A nanobody against a DUF3126 family protein from Parvularcula

An arginine stands out in the site considered here, a positively charged side chain with hydrophobic residues on one side and a cluster of glutamates on the other. It belongs to the target, a DUF3126 family protein from Parvularcula, whose sequence below may be a single domain. The binder was a nanobody of 113 residues. All structures and outcomes were computed, and none was confirmed by experiment.

Target sequence: MSPTELDKLSRFLKARFRSETVTLKAVPGQGAAGVYDESEFLGLLTRDEDEGEISFDFVMRLPAEQDKISAWEISRLQQILAEVFRTEELRVEHRPNKDDSAEVYIGEEFIGVLFLDTEEDETIVSFNMGILDIDLDDAEGSA

Starting nanobody: QVQLVESGGGLVQPGRSLRLSCAASGYILILSITAWYRQAPGKQRELVASIFSETIINYADSVKGRFTISRDNGKNTVYLQMNSLKPEDTAVYYCNVPPGDYWGQGTQVTVSS

Residues are numbered sequentially along each chain, not by an antibody numbering scheme. In the starting model, the nanobody's CDR1 and CDR2 loops gathered around target Arg61 and the nearby hydrophobic residues Phe41, Leu44 and Val59. CDR3 reached target Tyr36 and Phe41, while Arg71 of the nanobody framework formed a salt bridge with target Glu119. Each trial mutated the nanobody and was compared with the parent sequence, meaning the best design up to that point.

Trial 1. The mutation I56L changed a CDR2 isoleucine that rested against target Leu44. Predicted binding was about the same. Leu56 kept that contact and also reached target Thr46, but exchanging one aliphatic side chain for another of equal size apparently offered little. The parent sequence was retained.

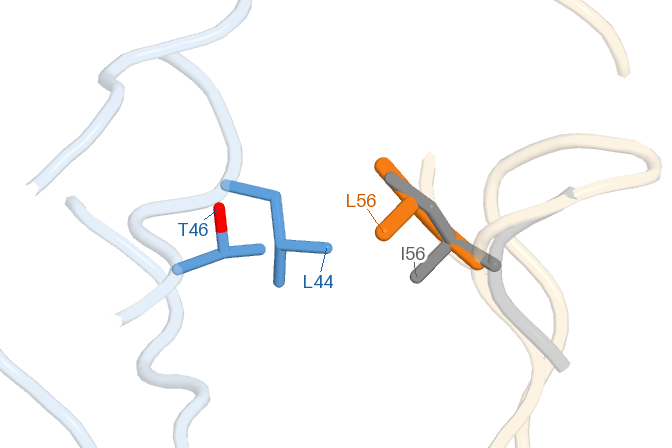
I56L beside target Leu44 and Thr46, with the old side chain in gray, the new one in orange and target residues in blue. Only one of the repeated predictions is pictured each time, with dashes for its possible hydrogen bonds; the text follows the consensus of the predictions, so the two can differ.

Trial 2. P98V replaced a CDR3 proline that lay against the aromatic rings of target Tyr36 and Phe41. The variant was predicted to bind worse and was dropped. It could not be placed reliably on the target, so there were no new contacts to interpret. Proline restricts the backbone, and the loop may have depended on that restraint.

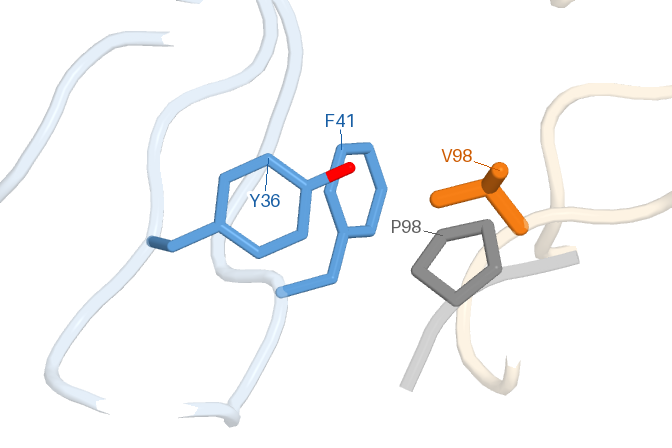
P98V with target Tyr36 and Phe41.

Trial 3. P99A altered the next CDR3 proline, which only grazed target Ser39. This design was predicted to bind better and became the parent sequence. Ala99 sat against target Phe41, and in CDR1, Ile33 gained a contact with target Leu44, although Pro98 drew back from target Tyr36. A small side chain on a freer backbone probably let the loop settle against the phenylalanine ring.

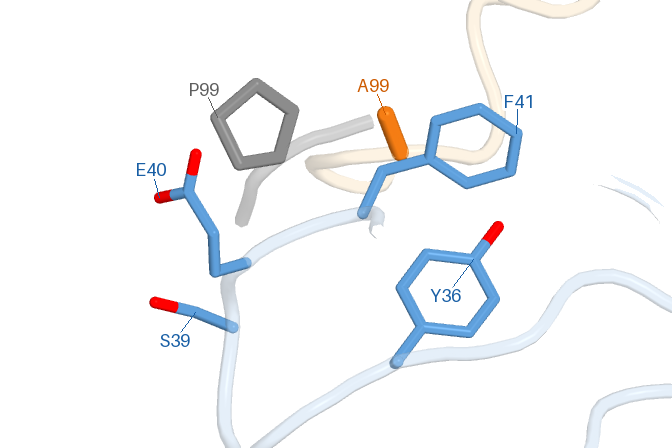
P99A with target Tyr36, Ser39, Glu40 and Phe41.

Trial 4. L31I/P98V combined mutations in CDR1 and CDR3. Leu31 had touched target Arg61, Leu62 and Pro63, while Pro98 was now only at the edge of target Tyr36. Predicted binding was worse, and the pair was rejected. Ile31 kept the leucine's partners and Val98 made fuller contact with the tyrosine, so these contacts did not explain the loss. P98V had been unfavorable alone in the earlier background, but either mutation could have contributed here.

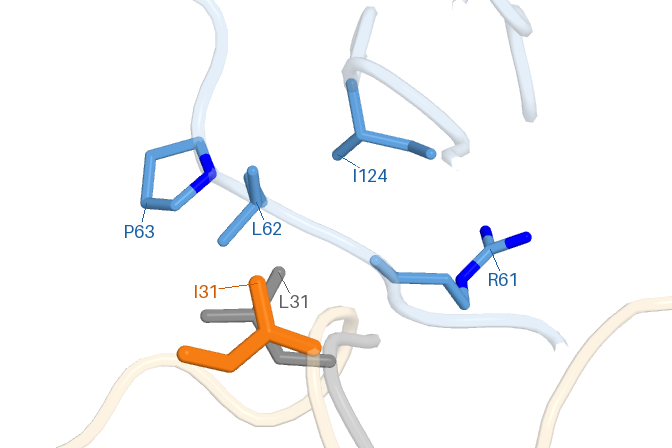
L31I with target Arg61, Leu62, Pro63 and Ile124.

Trial 5. Y59P placed a proline at the end of CDR2, where the tyrosine had no consistent contact with the target. The variant was predicted to bind far worse and was discarded. Pro59 also stayed clear of the target, yet the hydrogen bonds from nanobody Glu54 and Asn73 to target Glu119 disappeared, while nanobody Ser53 gained one to target Arg61. Proline lacks an amide hydrogen and fits poorly into many strands, so it may have distorted the support for CDR2. A residue need not touch the target to matter.

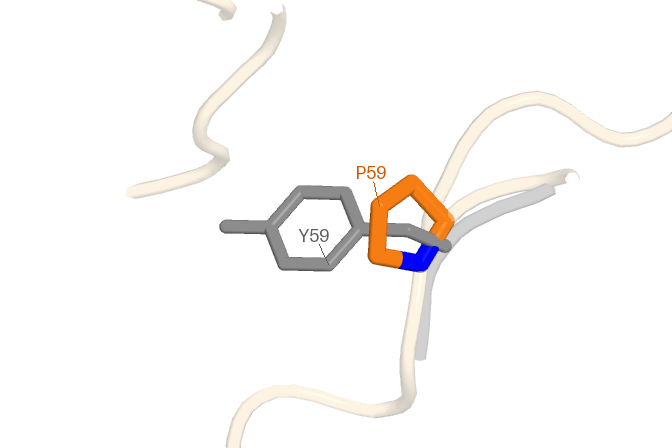
Y59P, with the old binder laid onto the new pose and no target residue near enough to draw.

Trial 6. L31I was tried alone, again replacing the leucine beside target Arg61, Leu62 and Pro63. It was predicted to bind worse, and Leu31 stayed. In this model Ile31 touched only the arginine. Isoleucine has the same composition as leucine but branches nearer the backbone, which may have suited this stretch of CDR1 less well.

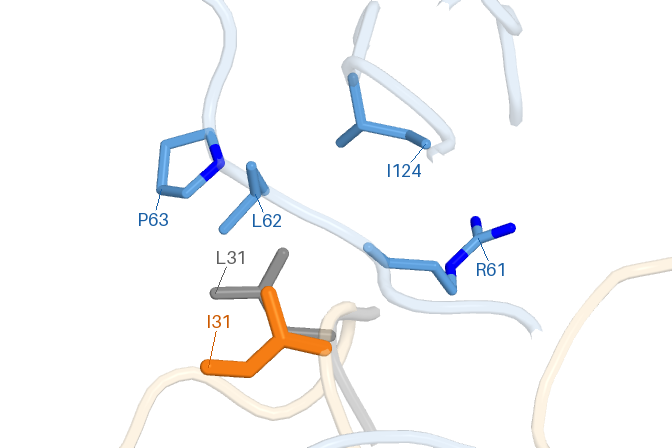
L31I as a single mutation, with target Arg61, Leu62, Pro63 and Ile124.

Trial 7. I33V shortened a CDR1 side chain that contacted target Phe41 and Leu44. The prediction was essentially unchanged, and the parent sequence stood. Val33 kept the phenylalanine contact but no longer reached the leucine, while nanobody Ile30 came against target Glu119. The extra carbon of isoleucine seemed to contribute little in this pose.

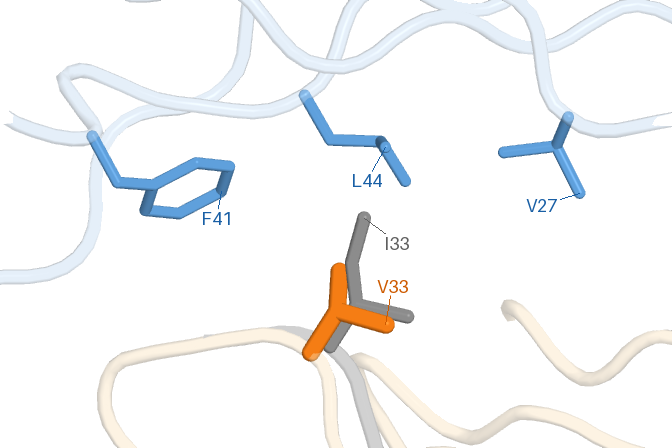
I33V with target Val27, Phe41 and Leu44.

Trial 8. S53N/I56W changed two CDR2 residues. Ser53 had only brushed target Arg61 and Glu119, and Ile56 had lain against target Leu44 and Thr46. The double mutant was predicted to bind far better and became the parent sequence. Asn53 remained as peripheral as the serine, but Trp56 spread across target Val27, Gly29, Ala32 and Leu44 and formed a hydrogen bond to the backbone of target Gln30. Nanobody Ile33 left target Phe41 and Leu44 for Val27 and Pro28, nanobody Ala35 also met that proline, and nanobody Glu54 lost its backbone hydrogen bond to target Glu119. A broad indole ring with a hydrogen bond donor suits a loop of small residues and exposed backbone. The contacts therefore pointed to the tryptophan, although the trial did not separate the two mutations.

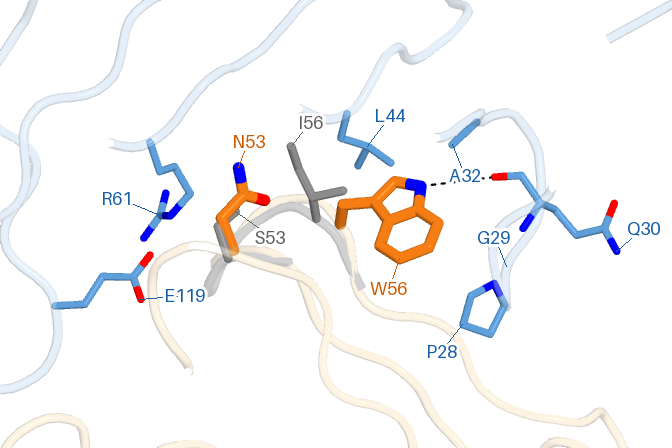
S53N/I56W with target Pro28, Gly29, Gln30, Ala32, Leu44, Arg61 and Glu119.

Trial 9. In S50T/A99E, the CDR2 serine had touched target Pro28 and hydrogen bonded to its backbone, and the CDR3 alanine had rested against target Phe41. Predicted binding fell sharply, so neither mutation was kept. Thr50 stayed beside the proline without the hydrogen bond, and nanobody Ile33 and Ala35 lost their contacts with it. Glu99 touched target Tyr36 and Phe41 and bonded to the latter's backbone, but brought a negative charge toward an already acidic loop. Either that charge or the looser hold on target Pro28 could have outweighed the new contacts.

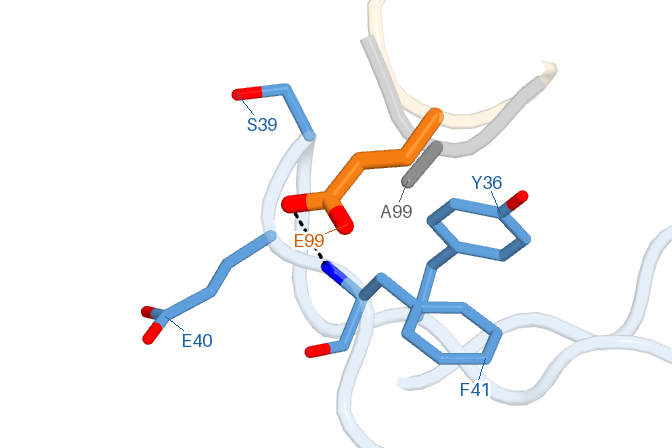
A99E with target Tyr36, Ser39, Glu40 and Phe41.

Trial 10. A99V enlarged the same alanine next to target Phe41, with no accompanying mutation. The variant was predicted to bind far worse and was set aside. No dependable arrangement of the complex emerged. Alanine had now outperformed both proline and valine, and the glutamate variant had also fared poorly, suggesting that the position favored a small side chain.

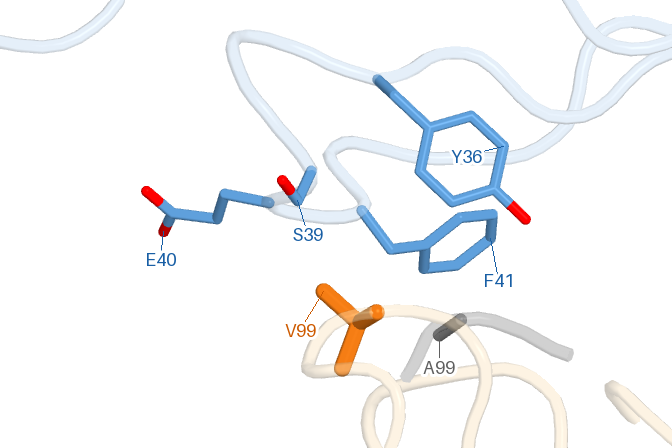
A99V with target Tyr36, Ser39, Glu40 and Phe41.

Trial 11. L31H/F52S made two hydrophobic residues polar. Leu31 had contacted target Arg61, Leu62 and Pro63, while Phe52 of CDR2 had nestled among target Phe41, Leu44, Val59 and Arg61. Far worse binding was predicted, and the parent sequence remained. The nanobody's position on the target became uncertain. Serine would leave most of the phenylalanine's space empty, a plausible cause, but the histidine's share could not be separated.

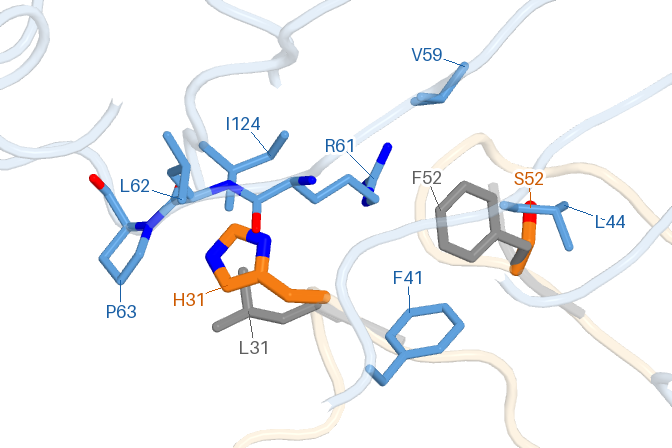
L31H/F52S laid onto the earlier design's pose, with target Phe41, Leu44, Val59, Arg61, Leu62, Pro63 and Ile124.

Trial 12. F52W put a larger aromatic ring in place of the phenylalanine that contacted target Phe41, Leu44, Val59 and Arg61. It was predicted to bind far worse and was not kept. The modelled complex was again unreliable. Unlike the site around nanobody position 56, this hydrophobic patch may have had no room for an indole.

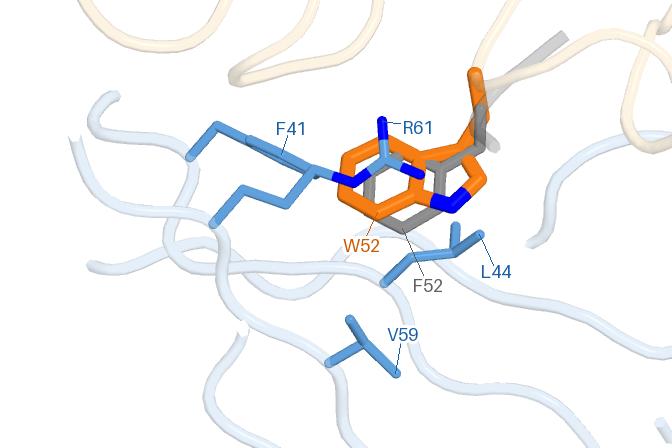
F52W with target Phe41, Leu44, Val59 and Arg61.

Trial 13. E54P/N58S altered both sides of Trp56 in CDR2. Glu54 had touched target Glu119 despite their like charges, and Asn58 had contacted target Gly29 and hydrogen bonded to the backbone of target Gln30. The pair was predicted to bind far worse and was rejected. Pro54 still touched the glutamate, now without repulsion, but the shorter Ser58 hardly reached its target loop. Trp56 also lost its hydrogen bond to target Gln30, and nanobody Ile33 left target Pro28. The weakened hold on that loop was a likely cost, whether it came from the serine, from a proline bending CDR2, or from both.

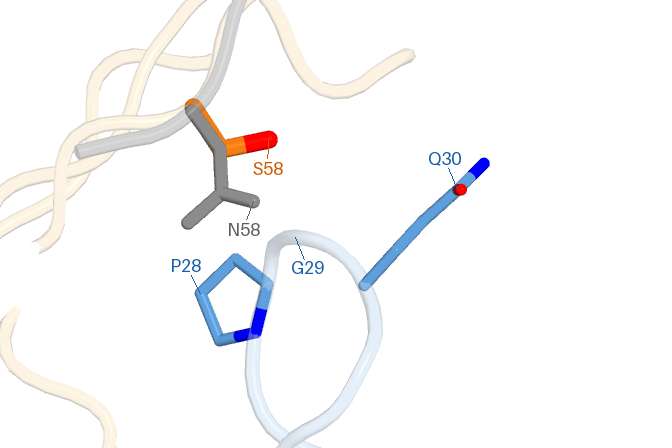
N58S with target Pro28, Gly29 and Gln30.

Trial 14. L31P substituted proline for the CDR1 leucine adjoining target Arg61, Leu62 and Pro63. Predicted binding was far worse, and leucine was retained. No trustworthy placement was found for this variant. Proline both shortens the side chain and constrains the backbone, which could have disturbed the backbone hydrogen bond from neighboring Ile30 to target Arg61.

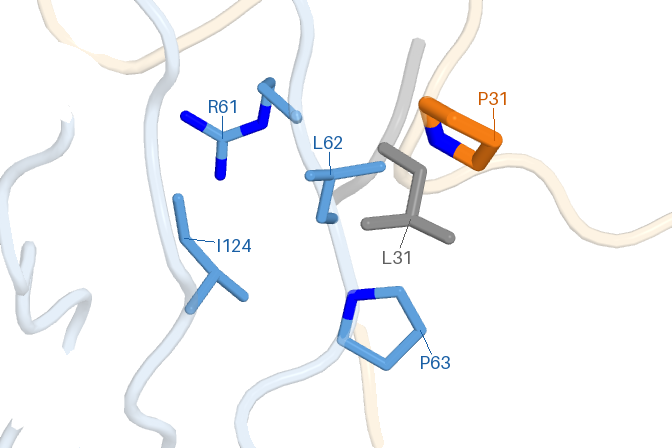
L31P with target Arg61, Leu62, Pro63 and Ile124.

Trial 15. S32L/E54N changed a CDR1 serine touching target Phe41 and the CDR2 glutamate near target Glu119. This design was predicted to bind far worse and went no further. Leu32 and Asn54 kept those partners, and nanobody Ile33 regained target Phe41. However, Trp56 lost its hydrogen bond to target Gln30, and Asn58 left target Gly29. The bulkier leucine may have shifted the nanobody, though neither mutation was tested alone. As in trial 13, removing the like charge at position 54 was not enough to yield a better design.

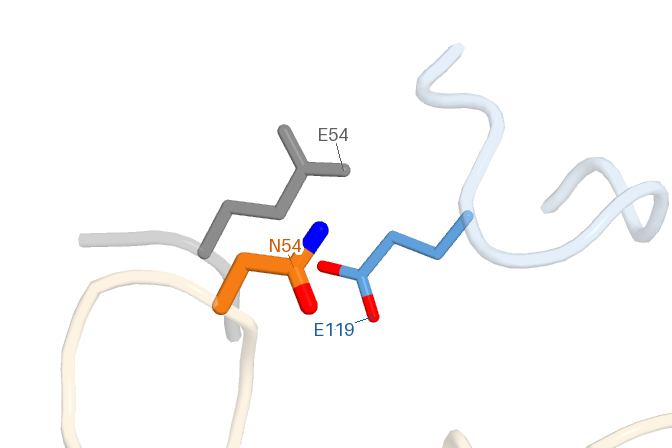
E54N with target Glu119.

Trial 16. F52Y/N53D added a hydroxyl to the ring lying among target Phe41, Leu44, Val59 and Arg61, and a negative charge where Asn53 skirted target Arg61 and Glu119. The variant was predicted to bind far worse and was discarded. Its orientation on the target was left in doubt. A hydroxyl buried among hydrophobic side chains, or a carboxylate near the target glutamate, could each have been responsible.

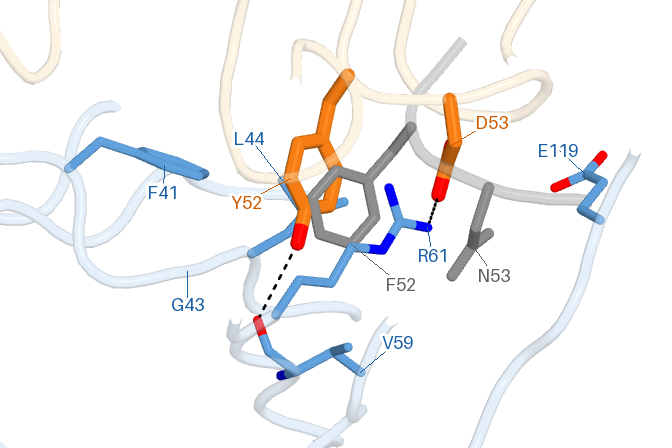
F52Y/N53D with target Phe41, Gly43, Leu44, Val59, Arg61 and Glu119.

Trial 17. W56G removed the side chain that covered target Val27, Gly29, Ala32 and Leu44 and bonded to the backbone of target Gln30. Far worse binding was predicted, so the tryptophan stayed. Gly56 made only marginal contact with the leucine, and nanobody Ile33 and Ala35 came away from the target loop around Pro28. A new backbone hydrogen bond from nanobody Phe52 to target Arg61 did not compensate. Because Asn53 was still present, the result supported a central role for Trp56, although glycine's flexibility may have added to the loss.

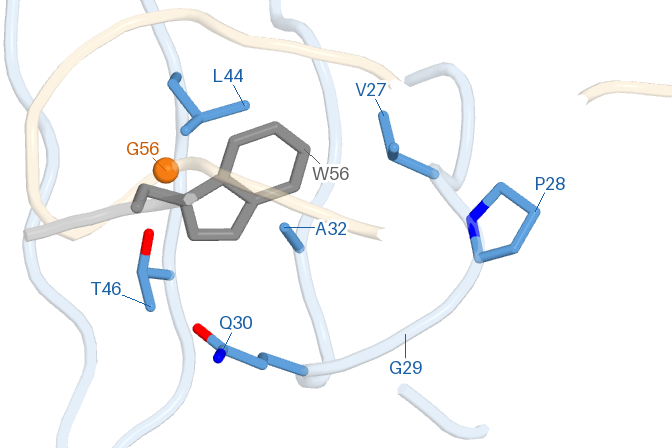
W56G with target Val27, Pro28, Gly29, Gln30, Ala32, Leu44 and Thr46.

Trial 18. I30F replaced a CDR1 isoleucine that touched target Glu119, Glu122 and Ile124 and formed a backbone hydrogen bond to target Arg61. The variant was predicted to bind better and was adopted. Phe30 preserved the hydrogen bond and lay against target Pro63 and Ile124, leaving the glutamates behind. Nanobody Leu31 gave up its contacts with target Arg61 and Pro63. The ring probably found better matched, nonpolar partners, as aromatic faces often stack well against proline.

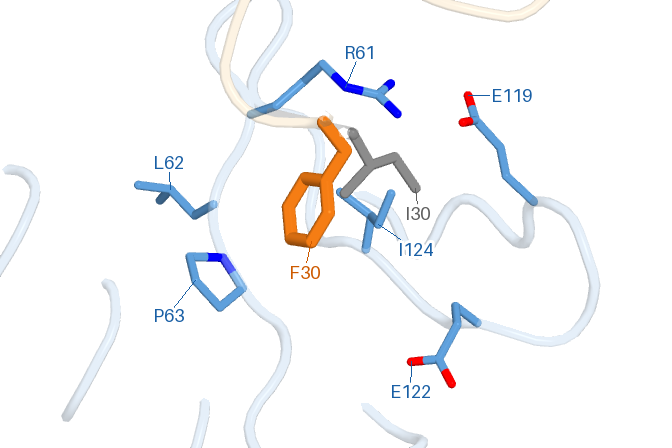
I30F with target Arg61, Leu62, Pro63, Glu119, Glu122 and Ile124.

The best design overall carried I30F/S53N/I56W/P99A. It was predicted to bind far better than the starting nanobody, and its interface was modelled with confidence.

Final nanobody: QVQLVESGGGLVQPGRSLRLSCAASGYILFLSITAWYRQAPGKQRELVASIFNETWINYADSVKGRFTISRDNGKNTVYLQMNSLKPEDTAVYYCNVPAGDYWGQGTQVTVSS

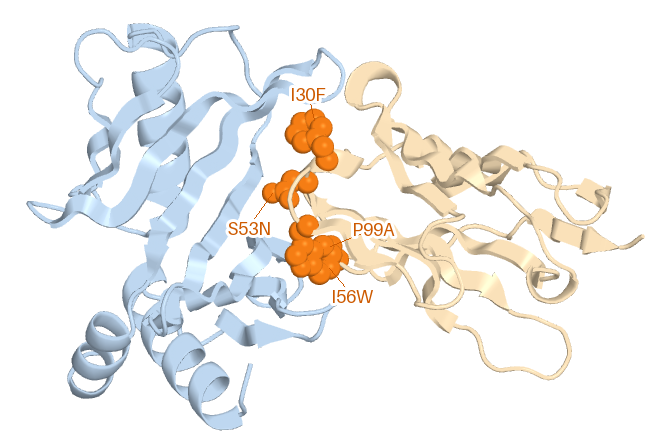
The whole final complex, with the target in pale blue, the nanobody in pale orange and the side chains that differ from the start as orange spheres.

The predictions favored a binder with aromatic side chains matched to three parts of this target. Phenylalanine at nanobody position 52 suited the patch formed by target Phe41, Leu44, Val59 and Arg61, and every variant replacing it fared far worse. Tryptophan at position 56 covered the target loop from Val27 to Ala32, with nanobody Ser50 and Asn58 supplying further hydrogen bonds to that loop's backbone. Phenylalanine at position 30 met target Pro63 and Ile124 while its backbone held target Arg61. Around these rings, the favored design had a small alanine at position 99 against target Phe41, proline at 98, leucine at 31, and the framework salt bridge from Arg71 to target Glu119.

The predictions argued against more bulk at nanobody positions 52 and 99, against stripping the side chain from 56, and against proline at 31 or 59. They also warned against combinations that loosened the hold on target Pro28 through Gln30, even when these added contacts or removed a charge repulsion elsewhere.